Substitutions in a minibinder against a Stackebrandtia DUF402 protein

Our target is a DUF402 domain-containing protein from Stackebrandtia.

Target sequence: MQEPGPSSIHPPHHETWDGDTGTMRNREGTVRRLDACEVTHFGLYGRRMFHRAASRAIGQQVWLLPKLGLRVISWIPRPGVTDIEDYYIDIASITTDGSRFHMTDHYLDIRVWTGERATVVDQDEYVAAIRAGYLDQGTAEQALHDVFHATDGLARHGYDLSGWLMRDHNIRLTWEPR

Starting binder sequence: MKKKFSLAIQTAIDLLKALPGLSPDQLKEIEDEARKVGDEDALKKLKRTFLKALKEEQKKKKK

Backbone model:
Amino acid sequence: MQEPGPSSIHPPHHETWDGDTGTMRNREGTVRRLDACEVTHFGLYGRRMFHRAASRAIGQQVWLLPKLGLRVISWIPRPGVTDIEDYYIDIASITTDGSRFHMTDHYLDIRVWTGERATVVDQDEYVAAIRAGYLDQGTAEQALHDVFHATDGLARHGYDLSGWLMRDHNIRLTWEPR
Amino acid sequence: MKKKFSLAIQTAIDLLKALPGLSPDQLKEIEDEARKVGDEDALKKLKRTFLKALKEEQKKKKK
């Protein structure tokens, strides 16, 4: 075990989203019920309110997209909040047996302001995790491919996430009203 | 004078900045070279540079 970094970077976080029971298990192992859940041929939709209100969001709507290696979050903002990104995207490995989805986070994330810009964050954690041995070479290269695929698609479509997914992947993301 | 980097190129540069083995002078040279070519070529070079440096960091760690 090499010294630099391993004690300062956590192992990959895991979640399970279950379309049969309408639940998700978070990274701490706590099971939460979903207010809405739908499984499609391309992924899983889930909606939940947070147990404890966060400073800027009171809940989330999520699409898990296994083929693209993306979890897309649309925040349900706290009333009055106006300075939150429209989407937060995790780069992840997502596997499924049809109705149950298992997600392993790969540290890289994208924040999206629709029609305006996007930023990639946590590059330092991604590098630290590779150096700590938490991402093998193949997994790290897939995560790199997935983040560049998403940033290229977003940029080519003017940072319209739904437009990119529909035109390039024939994926229609639907969201419930807030 | 200097053009703004696209999202993809800035992402690749930020990944290089996260590596411990590149000096500020090396990073400046990488950025200057990226400005001299088109975005597609710059991105290819930056990705290759990052992957090479990452493999070198992993080799040091295994010794």

Every structure here is computed, and every verdict rests on a prediction about the interface rather than a measured affinity.

We begin with a binder mutant carrying Leu7Ala, Ala18Gly, Leu43Glu and Leu51Trp, and the result is a large predicted loss. Shortening position 7 gives up the target's Ala118, and Gly18 hardly reaches its Val127. Glu43 puts a negative charge beside the target's Asp152, which probably outweighs, along with the lost packing, the wider reach of Trp51. The starting design remains the current lead.

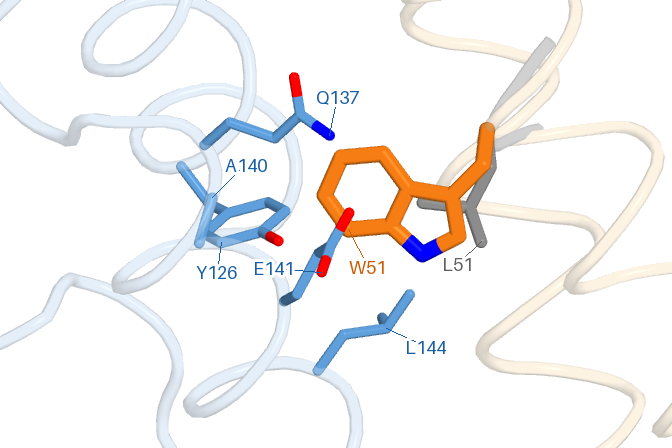
Leu51Trp near the target's Ala140, Glu141 and Leu144, with the old side chain gray, the new one orange and target residues blue. Here and below, any dashes link polar atoms that lie close in one sampled model; the text follows the consensus of the predictions, so the two can differ.

Next come Ala8Pro, Leu43Ile, Glu57Ser and Gln58Ile, which together give a predicted gain. Position 8 moves from the target's Phe148 to Thr151 and Asp152, while Ser57 replaces a salt bridge to its Arg131 with a hydrogen bond. Both new isoleucines touch only lightly, but the binder's Leu7 now reaches target Tyr159, and its Leu19 reaches target Val127. The first helix may simply sit better. All four substitutions pass into the current lead.

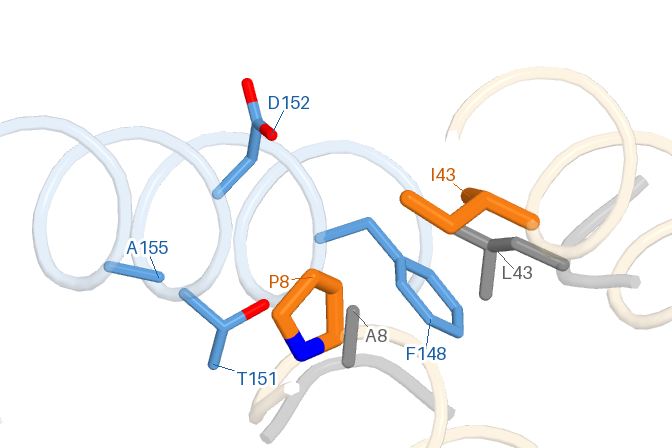
Ala8Pro and Leu43Ile beside target Phe148, Thr151 and Asp152.

With Leu7Tyr, Asp14Leu, Pro20Asp and Ser57Thr, the predicted effect is strongly negative. Tyr7 picks up the target's Arg117 but leaves Thr151, perhaps because its hydroxyl is hard to accommodate. Leu14 adds target Val120, yet Asp20 only grazes Arg131, and Thr57 rests against that arginine without the hydrogen bond.

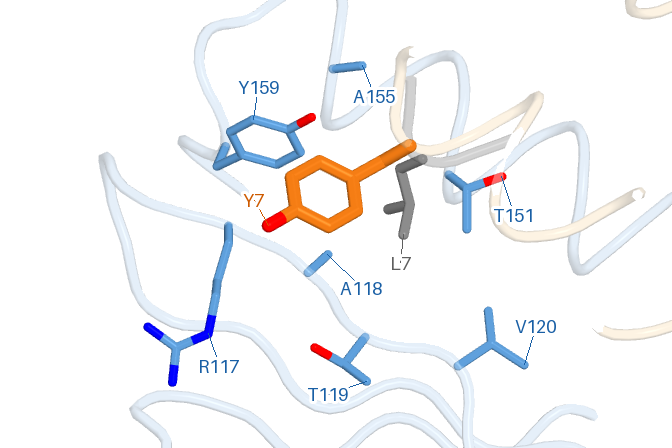
Leu7Tyr near target Arg117, Ala118, Thr151 and Tyr159.

Combining Leu7Asp, Ala12Gln, Ala18Gly and Phe50Ser makes a far poorer predicted binder. The model cannot place it reliably, so we have only the old contacts to go on. The binder's Leu7 and Phe50 both cover largely nonpolar surface, the latter at target Tyr126, Val127 and Leu144, and small polar replacements would be expected to cover it badly.

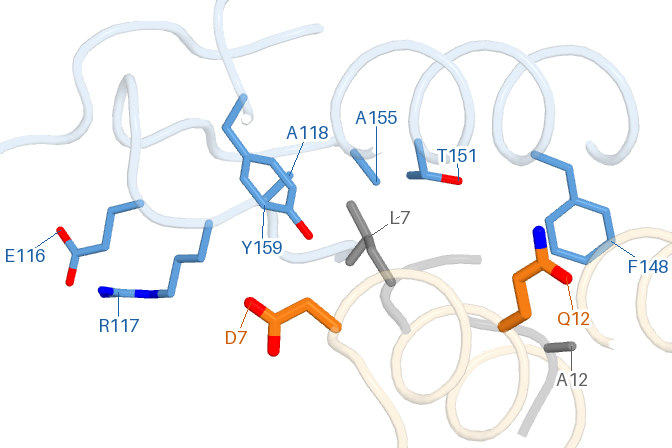
Leu7Asp and Ala12Gln with target Ala118, Phe148 and Tyr159.

Now take Leu7Met, Pro8Leu, Pro20Tyr and Leu54Lys. This mutant is predicted to weaken binding sharply, again with no trustworthy placement. Lys54 puts a charge where leucine lay against the target's Ile130, and both substituted prolines had been touching the target. Any of these could be responsible, so we learn little about methionine itself.

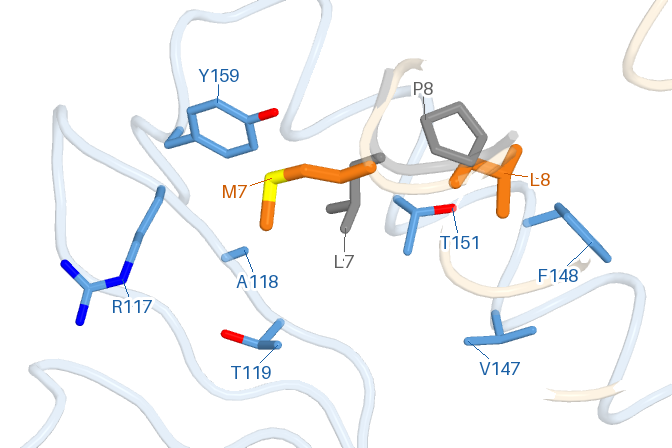
Leu7Met and Pro8Leu, overlaid on the earlier pose, near target Phe148, Thr151 and Tyr159.

Leu7Phe, Lys47Thr, Leu51Phe and Leu54Ile yield a better predicted binder. Phe7 keeps the target's Ala118, Thr151 and Tyr159 and adds Thr119, Val120 and Ala155. Phe51 extends from target Leu144 to Gln137, Ala140 and Glu141. Ile54 stays on target Ile130, Thr47 only brushes the surface, and the binder's Lys55 gains a hydrogen bond to target Gln137. Broader packing by the nonpolar rings is a plausible explanation, though no substitution is isolated. This becomes the current lead.

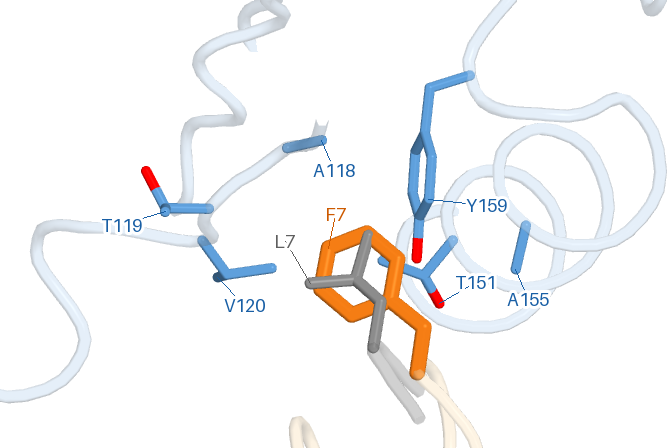
Leu7Phe among target Ala118, Thr119, Val120, Thr151, Ala155 and Tyr159.

For Ile43Leu, Thr47Ile, Ile54Leu and Ser57Gly, we see a large predicted loss. Packing does not explain it: Leu43 keeps the target's Phe148, Ile47 presses more closely on Leu144 and Phe148, and Leu54 adds Arg131. However, Gly57 loses the hydrogen bond to that arginine, and the binder's Lys61 now brings a like charge near it. Glycine may also loosen the helix.

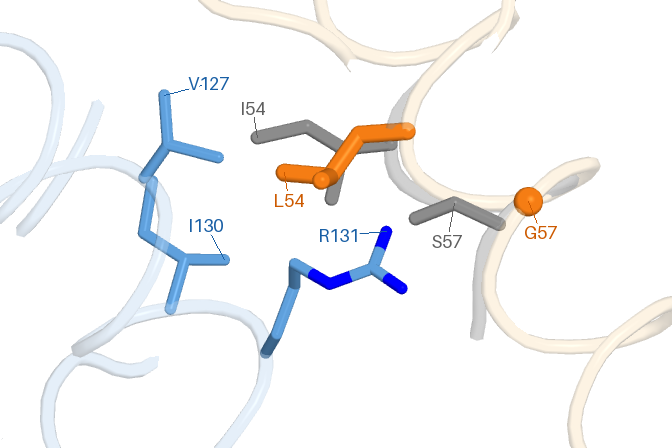
Ile54Leu and Ser57Gly beside target Ile130 and Arg131.

The mutant with Leu15Ile, Asp25Lys, Leu27Ile and Lys55Gly leaves predicted binding about unchanged. Ile15 retains the target's Gln123 and Tyr126 and adds Leu108, while binder positions 25 and 27 make no lasting target contact before or after. Gly55 drops the hydrogen bond to target Gln137, which suggests that bond is dispensable. We keep the current lead.

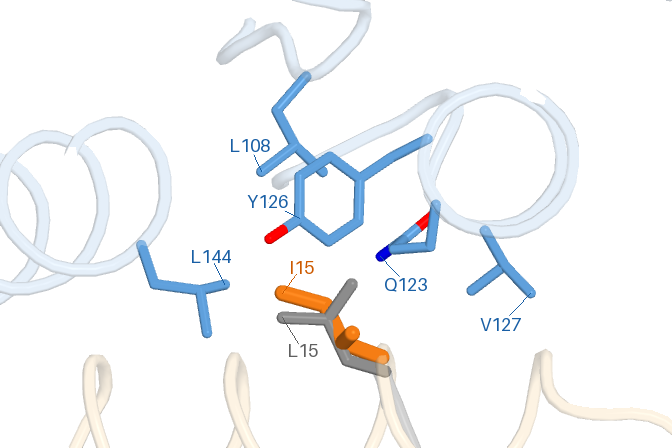
Leu15Ile near target Leu108, Gln123 and Tyr126.

Leu15Glu, Leu19Phe, Phe51Tyr and Lys61Gln are together predicted to weaken binding greatly. The binder shifts. Glu15 leaves the target's Gln123 and Tyr126, where Phe19 now settles, and Tyr51 loses target Leu144. Even the unchanged Phe7 comes away from target Ala118, Val120 and Thr151. A charge at a formerly nonpolar contact may be driving the rearrangement.

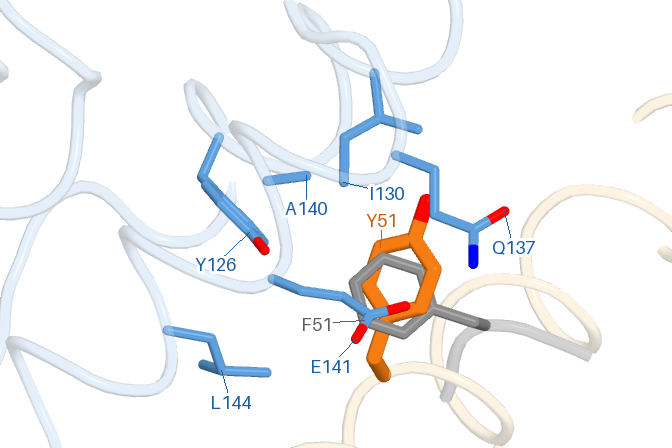
Phe51Tyr with target Gln137, Ala140, Glu141 and Leu144.

When we try Ile43Leu, Thr47Glu, Phe51Leu and Ser57Asp, the predicted effect is roughly neutral, and the current lead stands. Leu43 stays on the target's Phe148, and Leu51 covers less than the ring did but holds Leu144. Glu47 sits near the like-charged target Glu141, whereas Asp57 forms a salt bridge with target Arg131. Those electrostatic changes may offset each other.

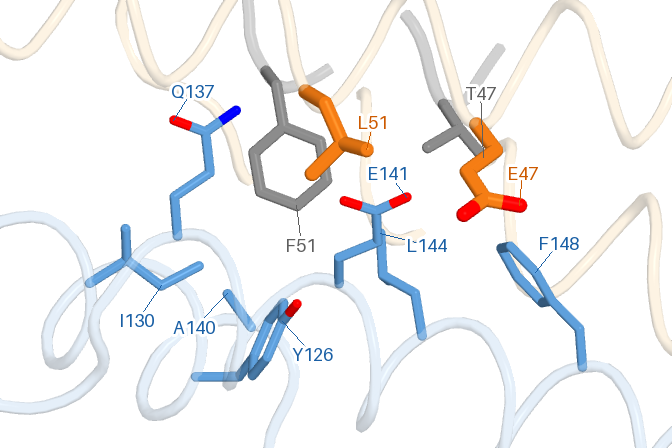
Phe51Leu and Thr47Glu near target Glu141, Leu144 and Phe148.

Leu16Ile, Val37Leu, Lys45Phe and Phe51Leu make no appreciable predicted difference, so none is kept. The first three positions have no persistent target contact in either form. Leu51 packs only against the target's Glu141 here. With leucine tolerated in two mutants, the ring at binder position 51 appears optional.

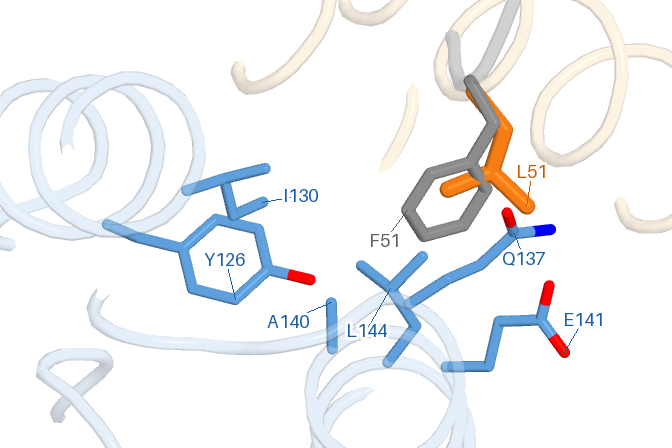
Phe51Leu beside target Ala140, Glu141 and Leu144.

A mutant with Phe7Trp, Ala12Val, Ala18Lys and Phe51Asp is a much poorer predicted binder. No dependable complex emerges. Tryptophan may be too large for the site Phe7 fills, and valine may crowd the target's Phe148. Asp51 would also replace nonpolar packing with a negative charge next to target Glu141.

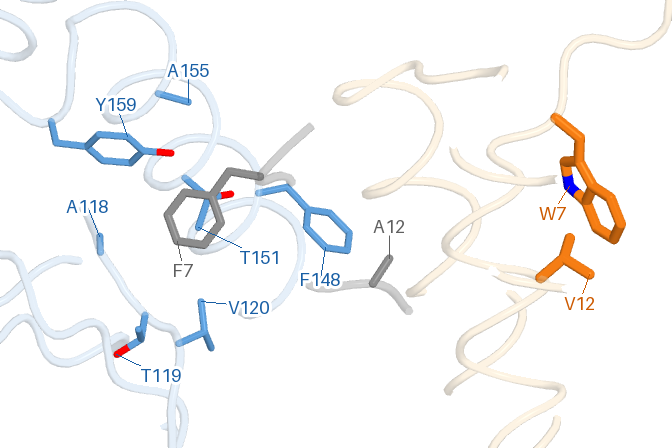
Phe7Trp and Ala12Val, overlaid on the earlier pose, near target Val120, Phe148 and Tyr159.

Consider Leu15Trp, Leu19Trp, Lys55Gln and Ser57Glu, where the predicted effect is heavily negative. Both tryptophans touch more of the target than the leucines did, with Trp15 reaching Leu108, Leu144 and Val147. But the binder moves, and its Pro8 and Thr11 leave target Phe148. Gln55 preserves the hydrogen bond to target Gln137, while Glu57 loses hold of Arg131. The bulky rings probably win their contacts at the expense of the overall fit.

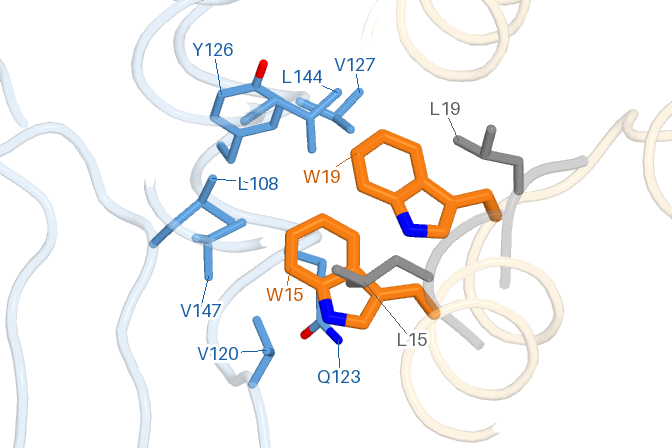
Leu15Trp and Leu19Trp near target Gln123, Tyr126 and Val127, with the old binder overlaid on the new pose.

Phe7Ala, Leu15Ala, Phe50Leu and Phe51Gln bring a large predicted loss. The model finds no convincing way to dock this mutant. Each substitution shrinks a nonpolar contact residue or makes it polar, so the likely cost is packing lost all the way from the target's Tyr159 through Tyr126 to Leu144.

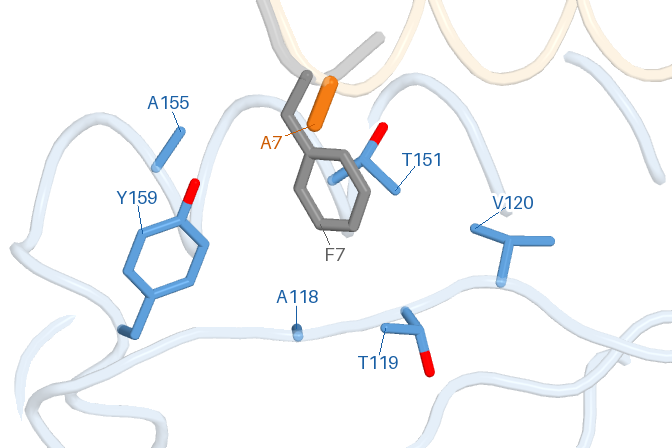
Phe7Ala, overlaid on the earlier pose, with target Ala118, Val120, Thr151 and Tyr159.

With Ala18Phe, Phe51Tyr, Ile54Ala and Lys61Ser, predicted binding weakens substantially. Phe18 adds the target's Asp124 and Val127, and Tyr51 hydrogen-bonds to the target backbone at Ala140 and Glu141. Ala54, though, scarcely reaches target Ile130, the binder's Lys55 loses its bond to Gln137, and position 61 remains marginal. Uncovering Ile130 is a reasonable suspect, although burying the tyrosine hydroxyl could also cost something.

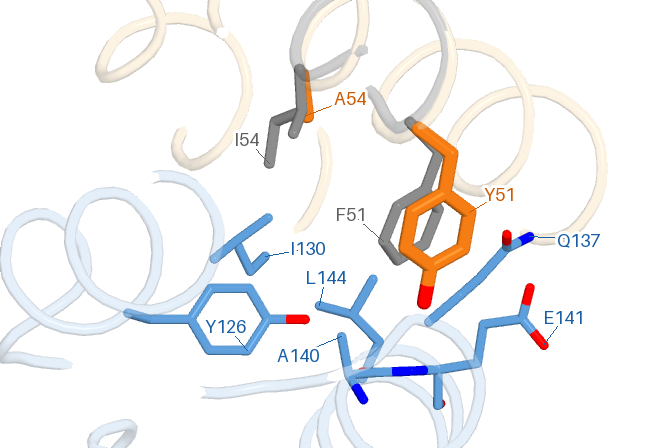
Phe51Tyr and Ile54Ala near target Ile130, Ala140 and Glu141.

The best design overall is therefore the current lead, a far better predicted binder than the start, with a confidently modelled interface. It carries Leu7Phe, Ala8Pro, Leu43Ile, Lys47Thr, Leu51Phe, Leu54Ile, Glu57Ser and Gln58Ile.

Final binder sequence: MKKKFSFPIQTAIDLLKALPGLSPDQLKEIEDEARKVGDEDAIKKLTRTFFKAIKESIKKKKK

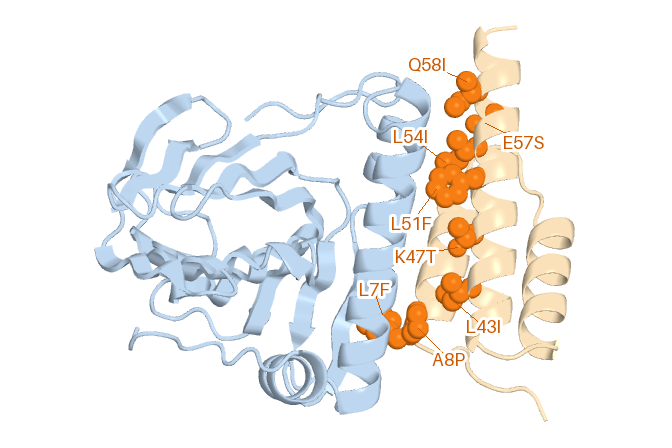
The final complex, with the target pale blue, the binder pale orange and side chains that differ from the start as orange spheres.

So what does this target want? The predictions favor well-fitted nonpolar packing from the binder's first and third helices. On the first, that means phenylalanine at 7 between target Val120 and Tyr159, compact residues at 8, 11 and 12 around target Phe148, and leucine or isoleucine at 15 against target Tyr126. On the third, they favor phenylalanine at 50 and phenylalanine or leucine at 51 near target Leu144, and isoleucine or leucine at 54 on target Ile130. At 57, serine or aspartate can give target Arg131 a polar partner.

The predictions disfavor charged or much smaller side chains at those packing sites, tyrosine or tryptophan at 7 and 51, tryptophan at 15 and 19, and an acid at 43 beside target Asp152. Because the substitutions came in groups, these preferences are inferences, and extra contacts alone do not ensure a predicted gain.